User: Which surface does this antibody Fv cover on its target, a Rieske domain-containing protein from Nitrososphaerota?

The target sequence is: MKTSLKENDVKEGKLVKVGIDKKSIVLTRVTGKLYAMDSVCSHKGGPLEQGKLEGYNLICPWHGGHFDIRNAKASPSTHWVTDLHSYPVSVDSADGKISVDTG

The starting Fv is: VH: EVQLVESGGGLVQPGGSLRLSCAASGYTFDYDFIHWVRQAPGKGLEWIGGILMDDGSTIFSPKFKGRFTISADTSKNTAYLQMNSLRAEDTAVYYCARSLGWKGFQYWGQGTLVTVSS VL: DIQMTQSPSSLSASVGDRVTITCRASSSDIYNPLHWYQQKPGKAPKLLIYSASTLQSGVPSRFSGSRSGTDFTLTISSLQPEDFATYYCQQYAYYYTFGQGTKVEIK

Folding the sequences together gives this model.
């Protein structure tokens, strides 16, 4: 699904929430590459777009659950959260808009 | 004001047990993560483990899993550290501390002294 | 586990001195997830800096934190009498681990 965001709207290390195909998704850029995963924490529904990105480690602002932004896997060190879903991200060459493949 | 108050410390014989309490006040419980940290006399800080107050999930440093357990009573806004099979090396000041998300341990209690001596 | 090695173990300094304390992570995989605490004798620790470089509310601006690779540095730009204390780093990338501490004493 194509978003309304252009490639440069997602800055290095910044978390941007989008709604796509009835999913709430967080987008970010790490070392120039775009990543997308679910934005709703698997524990108590915390808003991951308001969290902290430490390298590839996305930390929930509520109970501090850790997720790897690359694959949405929960860290064993924060076992109260469970794995979320990650999504392929592409940029349309015609208009520069970001697309997220929600399946 | 956010306050954490530890209690239950004292003198105990080797092999004994002790339950410490951490009473929290001055805020509405949202996303509370309460930690236990100890400090032996003249030594550094050592993280023991913690508890998520809203669902009772616990986490432990691998060093402390087994002899210590952590629990909570949310009706009293209180966390507990149950220490069993105590040894001389468990002599320390025991602190509780509160964290929110990724922002560190922002609030600490005053500490309670546990002395394990024959 | 991730180990944090602080250096120096202790130092002596005068009021007005610039003081630096280093905390080195045992793993190059640690990014920025590090906090700094101050502790005075008989008192609980106090959070100074979180996420390597962000000053906690109410902490004087003479405190600053930085990172270079696996080295994290706490700097006190002009030491004040109330700054004589022990300082701890703490990693939070995988569980929690404190460094062993650095004692800052009056010269």
């Amino acid at each position: 699904m194509k978003t309304s965001l252009k490639e440069n709207d997602v800055k290095e290390g910044k978390l941007v929430k989008v709604g796509i195909d009835k999913k709430s998704i967080v987008l970010t850029r790490v070392t120039g590459k775009l990543y997308a995963m679910d934005s709703v924490c698997s524990h108590k529904g915390g808003p991951l777009e308001q969290g902290k990105l430490e390298g590839y480690n996305l930390i929930c602002p509520w109970h501090g659950g850790h997720f790897d932004i690359r694959n949405a896997k929960a860290s064993p060190s924060t076992h109260w959260v469970t794995d979320l879903h990650s999504y392929p991200v592409s940029v349309d060459s015609a208009d520069g808009k970001i697309s997220v493949d929600t399946g | 004001e956010v306050q954490l108050v530890e209690s239950g410390g004292g003198l105990v014989q080797p092999g004994g047990s002790l339950r410490l309490s951490c009473a929290a006040s001055g805020y509405t419980f949202d996303y509370d993560f309460i930690h236990w940290v100890r400090q032996a006399p003249g030594k550094g800080l050592e993280w023991i483990g913690g508890i998520l107050m809203d669902d009772g999930s616990t986490i432990f440093s691998p060093k402390f899993k087994g002899r210590f357990t952590i629990s909570a009573d949310t009706s009293k806004n209180t966390a507990y550290l149950q220490m069993n099979s105590l040894r001389a090396e468990d002599t320390a000041v025991y602190y509780c501390a509160r964290s929110l998300g990724w922002k560190g341990f922002q609030y600490w209690g005053q500490g309670t002294l546990v002395t394990v001596s024959s | 586990d991730i180990q944090m090695t602080q250096s120096p173990s202790s130092l002596s300094a005068s009021v007005g001195d610039r003081v630096t304390i280093t905390c080195r992570a045992s793993s190059s995989d640690i990014y920025n997830p590090l906090h700094w605490y101050q502790q005075k004798p008989g008192k609980a620790p106090k959070l100074l800096i979180y996420s390597a470089s962000t000053l906690q509310s109410g902490v004087p601006s003479r405190f600053s934190g930085s990172r270079s690779g696996t080295d994290f540095t706490l700097t006190i730009s002009s030491l004040q009498p109330e700054d004589f204390a022990t300082y701890y780093c703490q990693q939070y990338a995988y569980y929690y681990t404190f460094g062993q501490g650095t004692k800052v004493e009056i010269k």

Expert: It covers a patch of loops and strands. VH lies over the target's His43, Trp62, His63, His79 and Trp80 and reaches Gly51, Lys52 and Ile59, while VL meets Glu54, Gly55, Ile59 and Ser77. Numbering is sequential along each chain, and residues without a VH or VL label belong to the target. All structures and effects here come from computed models and interface scores, with no experimental measurement.

User: What does VL Y31L do in CDR-L1?

Expert: It is far inferior to the starting design by the score. VL Tyr31 rests against Glu54 and Gly55, whereas leucine only grazes Gly55, so the broad ring probably covers this spot better. VL Tyr94 gains contact with Pro76 and VL Tyr95 a backbone hydrogen bond to Ser77, but the bond between the VH Gly101 and Trp62 backbones disappears.

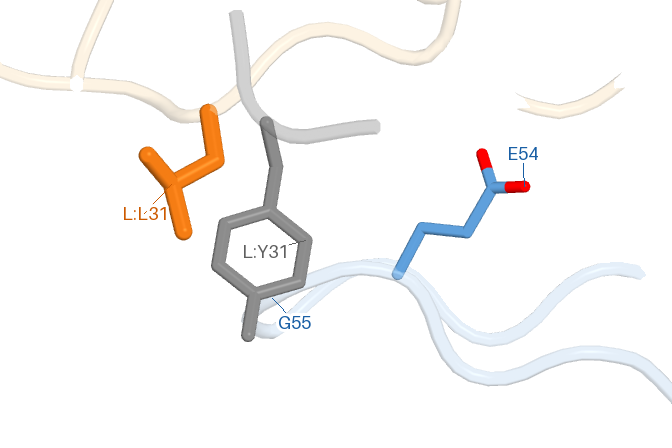
VL Y31L beside Glu54 and Gly55, with the old side chain gray, the new one orange and target residues blue. The close-ups each come from a single predicted structure, whose polar contacts are dashed; the text goes by what most predictions agree on, which may be fewer bonds.

User: And VH F33Y, in CDR-H1?

Expert: This replacement is computed to be strongly unfavorable. VH Phe33 packs against Trp80, and with tyrosine the complex cannot be modelled reliably. The added hydroxyl may lack room or a polar partner, though there are no dependable new contacts to confirm that.

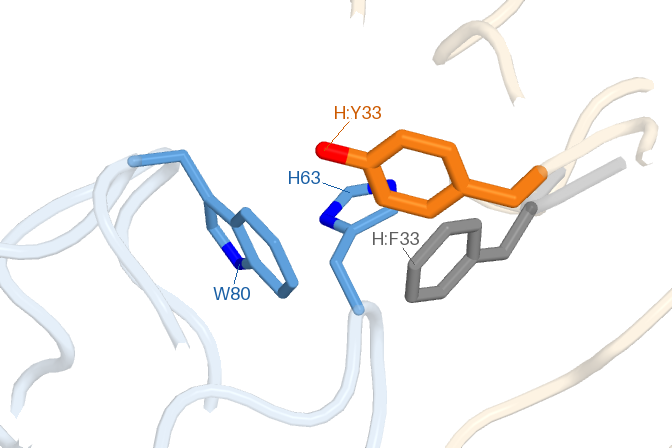
VH F33Y with the target's His63 and Trp80.

User: How does VH D54H fare in CDR-H2?

Expert: By the score it is much inferior, and the placement of the Fv becomes uncertain. VH Asp54 both touches His63 and hydrogen bonds to it. A small carboxylate is a natural partner for a histidine, and a bulkier imidazole presumably cannot reproduce that geometry.

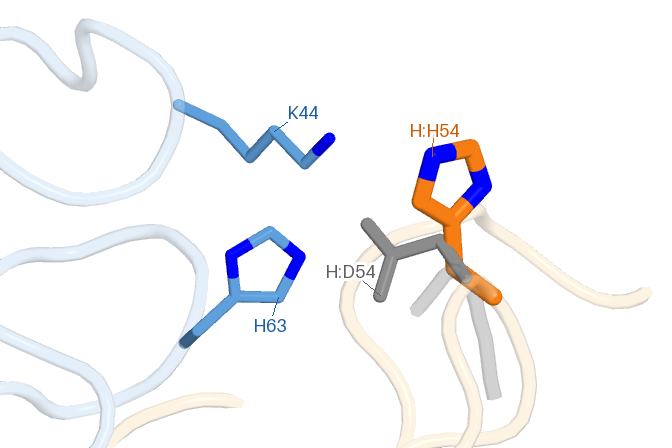
VH D54H near the target's Lys44 and His63.

User: What about VH Y31V, VL S51K and VL Y92A together, in CDR-H1, L2 and L3?

Expert: The combination is computed to be highly unfavorable and yields no trustworthy complex. In the baseline, still the starting design, VH Tyr31 lies against Trp62 and His63. VL Ser51 and VL Tyr92 hydrogen bond to Glu54, and the latter also touches Ile59. Removing those hydroxyls from around the carboxylate could be costly, but no single replacement can be blamed.

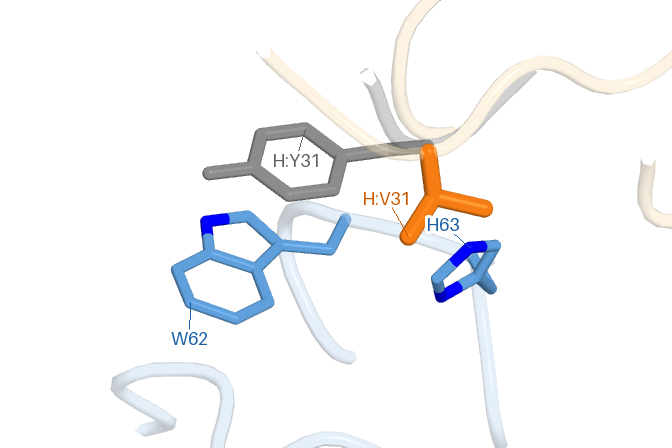
VH Y31V with Trp62 and His63, the variant laid onto the earlier design's pose.

User: What happens with VH G101K in CDR-H3?

Expert: The variant is inferior by the score. VH Gly101 forms a main-chain hydrogen bond with the Trp62 backbone, while lysine loses it and merely brushes Pro61. VL Tyr92 shifts its packing from Ile59 to Glu54, and VL Tyr94 reaches Pro76, but VH Asp54 no longer packs against His63. A long, charged side chain seems poorly suited to this close approach.

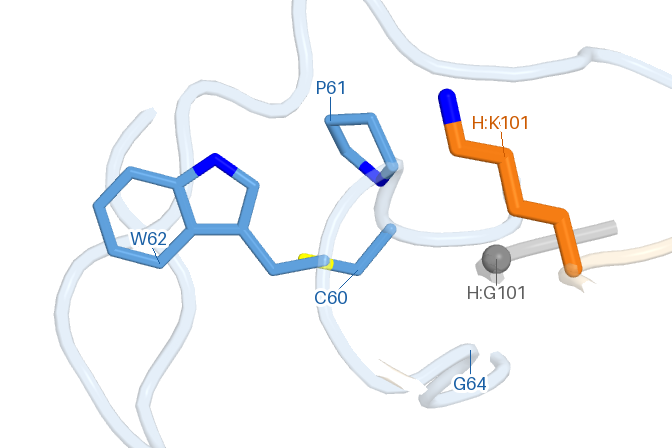
VH G101K beside the target's Cys60, Pro61, Trp62 and Gly64.

User: And VH F33I, VH S57D and VL A93Y, in CDR-H1, H2 and L3?

Expert: Together they are computed to be favorable, and all three enter the baseline. VH Ile33 keeps the nonpolar contact that phenylalanine made with Trp80. VH Asp57 lightly touches His43, His79 and Trp80, where serine only skimmed Trp80. VL Ala93 was on the fringe of Asn57, His66 and Ser77, whereas tyrosine packs against Asn57 and bonds to His66 through its backbone.

Nearby, VH Asp55 gains contact with Lys44, and VL Asn32 and VL Tyr92 settle against Glu54. The fit looks closer overall, but the credit cannot be divided.

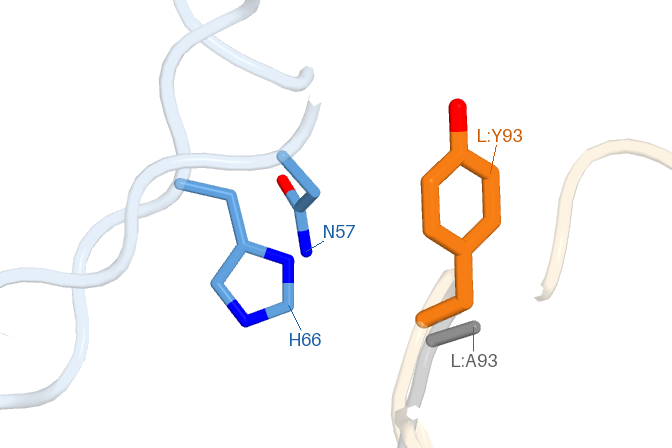
VL A93Y with the target's Asn57 and His66.

User: What comes of combining VH Y31V, L52V and G101E, across the VH CDRs?

Expert: That variant is far inferior to the new baseline by the score, with no reliable binding mode. It shortens VH Tyr31, which covers Trp62 and His63, and VH Leu52, which contacts His63 and Trp80. It also puts a charge where VH Gly101 meets the Trp62 backbone. Lost packing or a crowded glutamate could each contribute.

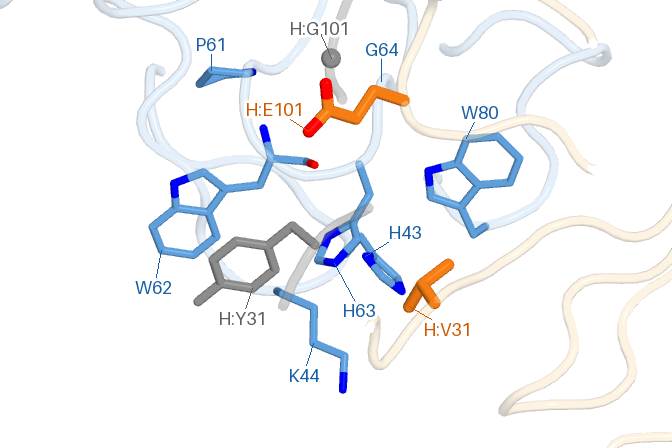
VH G101E and Y31V amid the target's His43, Lys44, Pro61, Trp62, His63, Gly64 and Trp80.

User: How about VL Y92W in CDR-L3?

Expert: It is computed to be unfavorable. VL Tyr92 hydrogen bonds to Glu54 and packs against it and Ile59. Tryptophan instead lies along Ser77, Thr78 and Trp80, bonding to the Ser77 backbone. CDR-L1 finds new contacts with Asn57, Ile59 and His66, but VL Asn32 leaves Glu54, VH Ile33 leaves Trp80, and VH Thr58 loses its bond to His79. The larger ring appears to rearrange the interface without repaying what it displaces.

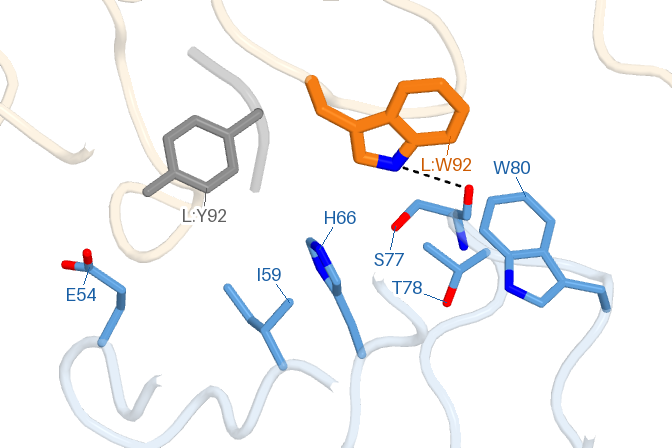
VL Y92W among the target's Glu54, Ile59, His66, Ser77, Thr78 and Trp80.

User: What does VH G101P do in CDR-H3?

Expert: Proline is superior by the score and joins the baseline. It gives up glycine's hydrogen bond to the Trp62 backbone and nestles against Pro61 and Gly64, while VH Ile33 loses contact with Trp80. Unlike lysine, proline offers a compact nonpolar surface and restricts the loop's motion, which may outweigh the missing bond.

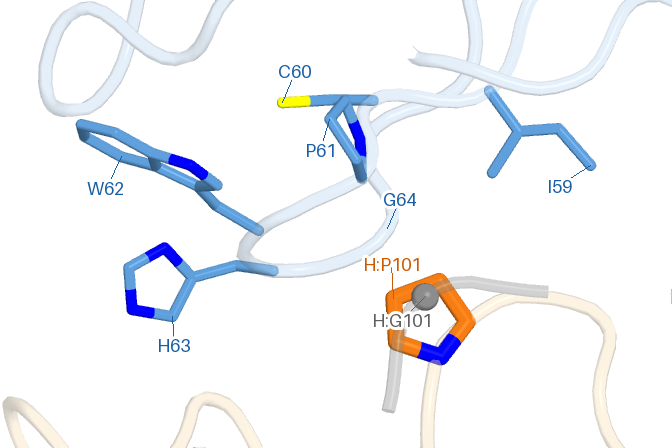
VH G101P against the target's stretch from Ile59 to Gly64.

User: And VH T58S in CDR-H2?

Expert: The score is essentially unchanged, so threonine stays. Both residues hydrogen bond to His79 through their own backbone, which suggests that threonine's extra methyl group adds little.

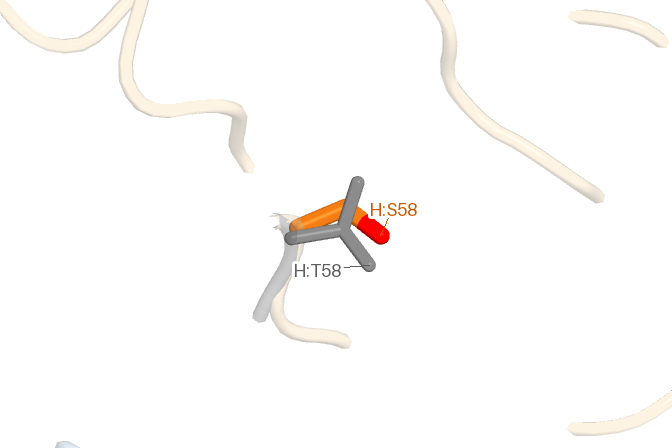
VH T58S, with no target residue close enough to be drawn.

User: What about VH D57R, VH P101G and VL I30V, in CDR-H2, H3 and L1?

Expert: This set is computed to be unfavorable. VH Arg57 packs against Trp80, as the aspartate does in the current baseline, and neither residue at VL position 30 has a steady target contact. VH Gly101 regains the Trp62 bond but forfeits proline's packing with Pro61 and Gly64, and VH Ile33 returns to Trp80. The result fits a preference for proline, although the charge reversal at VH position 57 or the VL replacement may also matter.

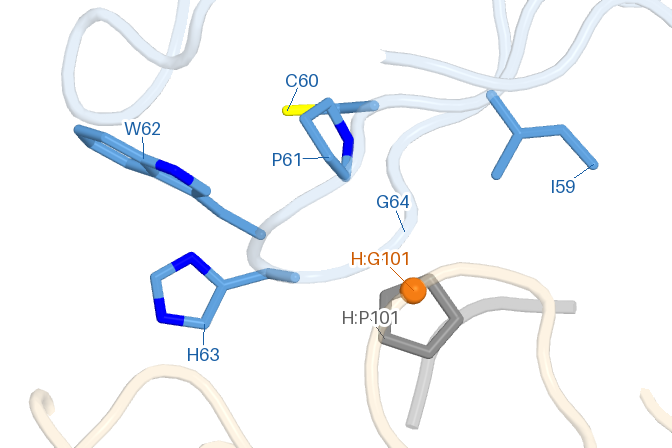
VH P101G beside the target's residues from Ile59 to Gly64.

User: How does VL P33S fare in CDR-L1?

Expert: It is computed to be favorable and is carried forward. VL Pro33 simply rests against Glu54, while serine hydrogen bonds to it. VL Asn32 loses its contact with Glu54, but VL Tyr31 extends to Tyr56 and VL Ser51 gains a hydrogen bond to Lys52. A small donor likely suits the carboxylate better than a nonpolar ring does.

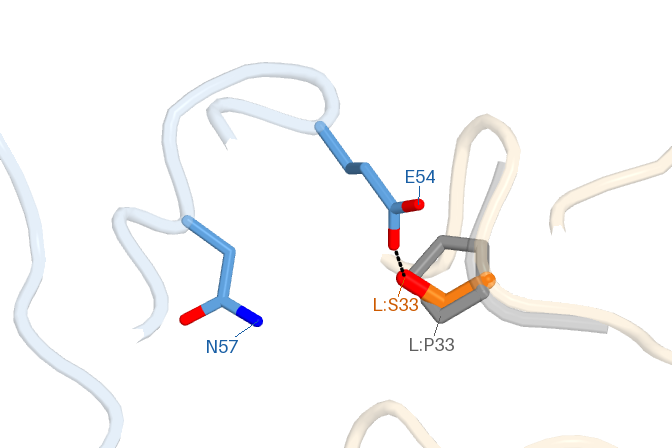
VL P33S with the target's Glu54 and Asn57.

User: And VL Y94W in CDR-L3?

Expert: It is neutral by the score and is not kept. Either ring lies against Pro76 and Ser77, so the extra bulk seems to offer little. Elsewhere, VL Asn32 regains contact with Glu54 and VH Asp57 loses contact with Trp80.

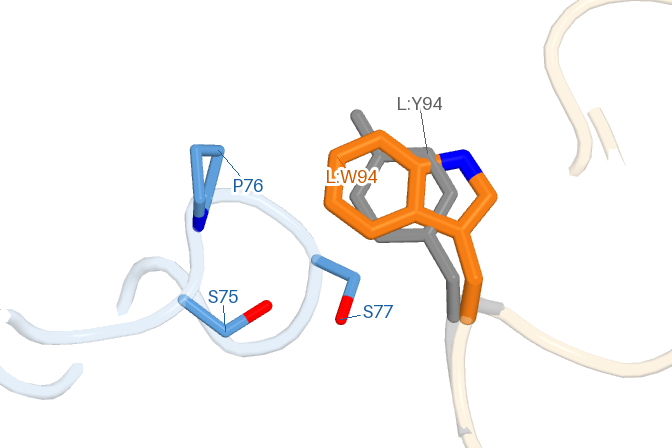
VL Y94W next to the target's Ser75, Pro76 and Ser77.

User: What of VH Y31F, VH T58P and VL Y93S, in CDR-H1, H2 and L3?

Expert: The variant scores about level with the baseline, which stands. VH Phe31 covers Trp62 and His63 as tyrosine does, and VH Pro58 retains the backbone bond to His79. VL Ser93 keeps the backbone bond to His66 but loses the packing against Asn57. VH Asp57 also leaves Trp80, and VL Tyr31 leaves Tyr56. These losses seem tolerable, although opposing effects could be cancelling.

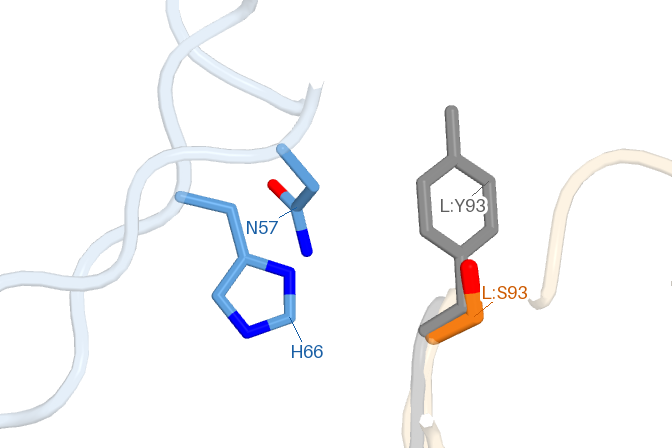
VL Y93S with the target's Asn57 and His66.

User: What does VH Y31I do in CDR-H1?

Expert: Its computed effect is negligible, and tyrosine is retained. Isoleucine packs against the same Trp62 and His63, so an aromatic ring appears unnecessary. Valine occurs here only alongside other replacements, leaving its own effect unknown.

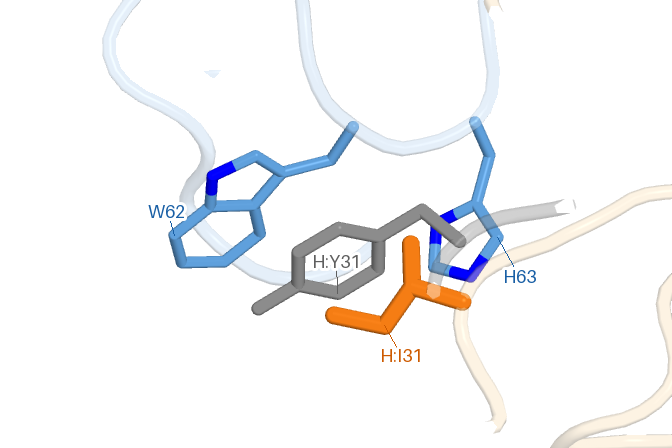
VH Y31I against the target's Trp62 and His63.

User: Which design is best overall?

Expert: It carries VH F33I, S57D and G101P with VL P33S and A93Y. It is far superior to the start by the score, and its interface is predicted with confidence.

Its sequences are: VH: EVQLVESGGGLVQPGGSLRLSCAASGYTFDYDIIHWVRQAPGKGLEWIGGILMDDGDTIFSPKFKGRFTISADTSKNTAYLQMNSLRAEDTAVYYCARSLPWKGFQYWGQGTLVTVSS VL: DIQMTQSPSSLSASVGDRVTITCRASSSDIYNSLHWYQQKPGKAPKLLIYSASTLQSGVPSRFSGSRSGTDFTLTISSLQPEDFATYYCQQYYYYYTFGQGTKVEIK

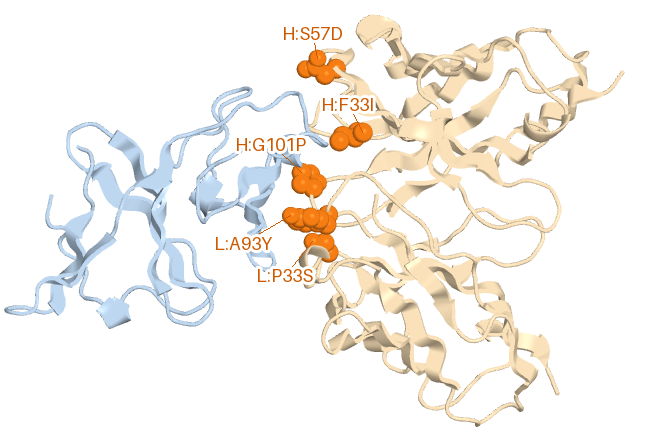
The whole final complex, with the target pale blue, the binder pale orange and side chains that differ from the start as orange spheres.

User: So what does this target want from a binder?

Expert: The predictions favor hydroxyl groups around Glu54, supplied by VL Ser33, Ser51 and Tyr92, with the ring of VL Tyr31 covering Glu54 to Tyr56. They favor compact proline at VH position 101 against Pro61 and Gly64, and aspartate at VH position 54 facing His63. VH Trp102 over the patch around Ile59, VH Leu52 and VH Ile59 against Trp80, and VH Asp55 at His43 also carry the modelled interface, though none is tested alone.

There is latitude at VH position 31, which accepts tyrosine or isoleucine, and at VL position 94, which accepts tyrosine or tryptophan. VH position 58 and VL position 93 make their hydrogen bonds through the backbone and seem tolerant. The predictions argue against a long, charged side chain at VH position 101, tyrosine at VH position 33, histidine at VH position 54, leucine at VL position 31 and tryptophan at VL position 92.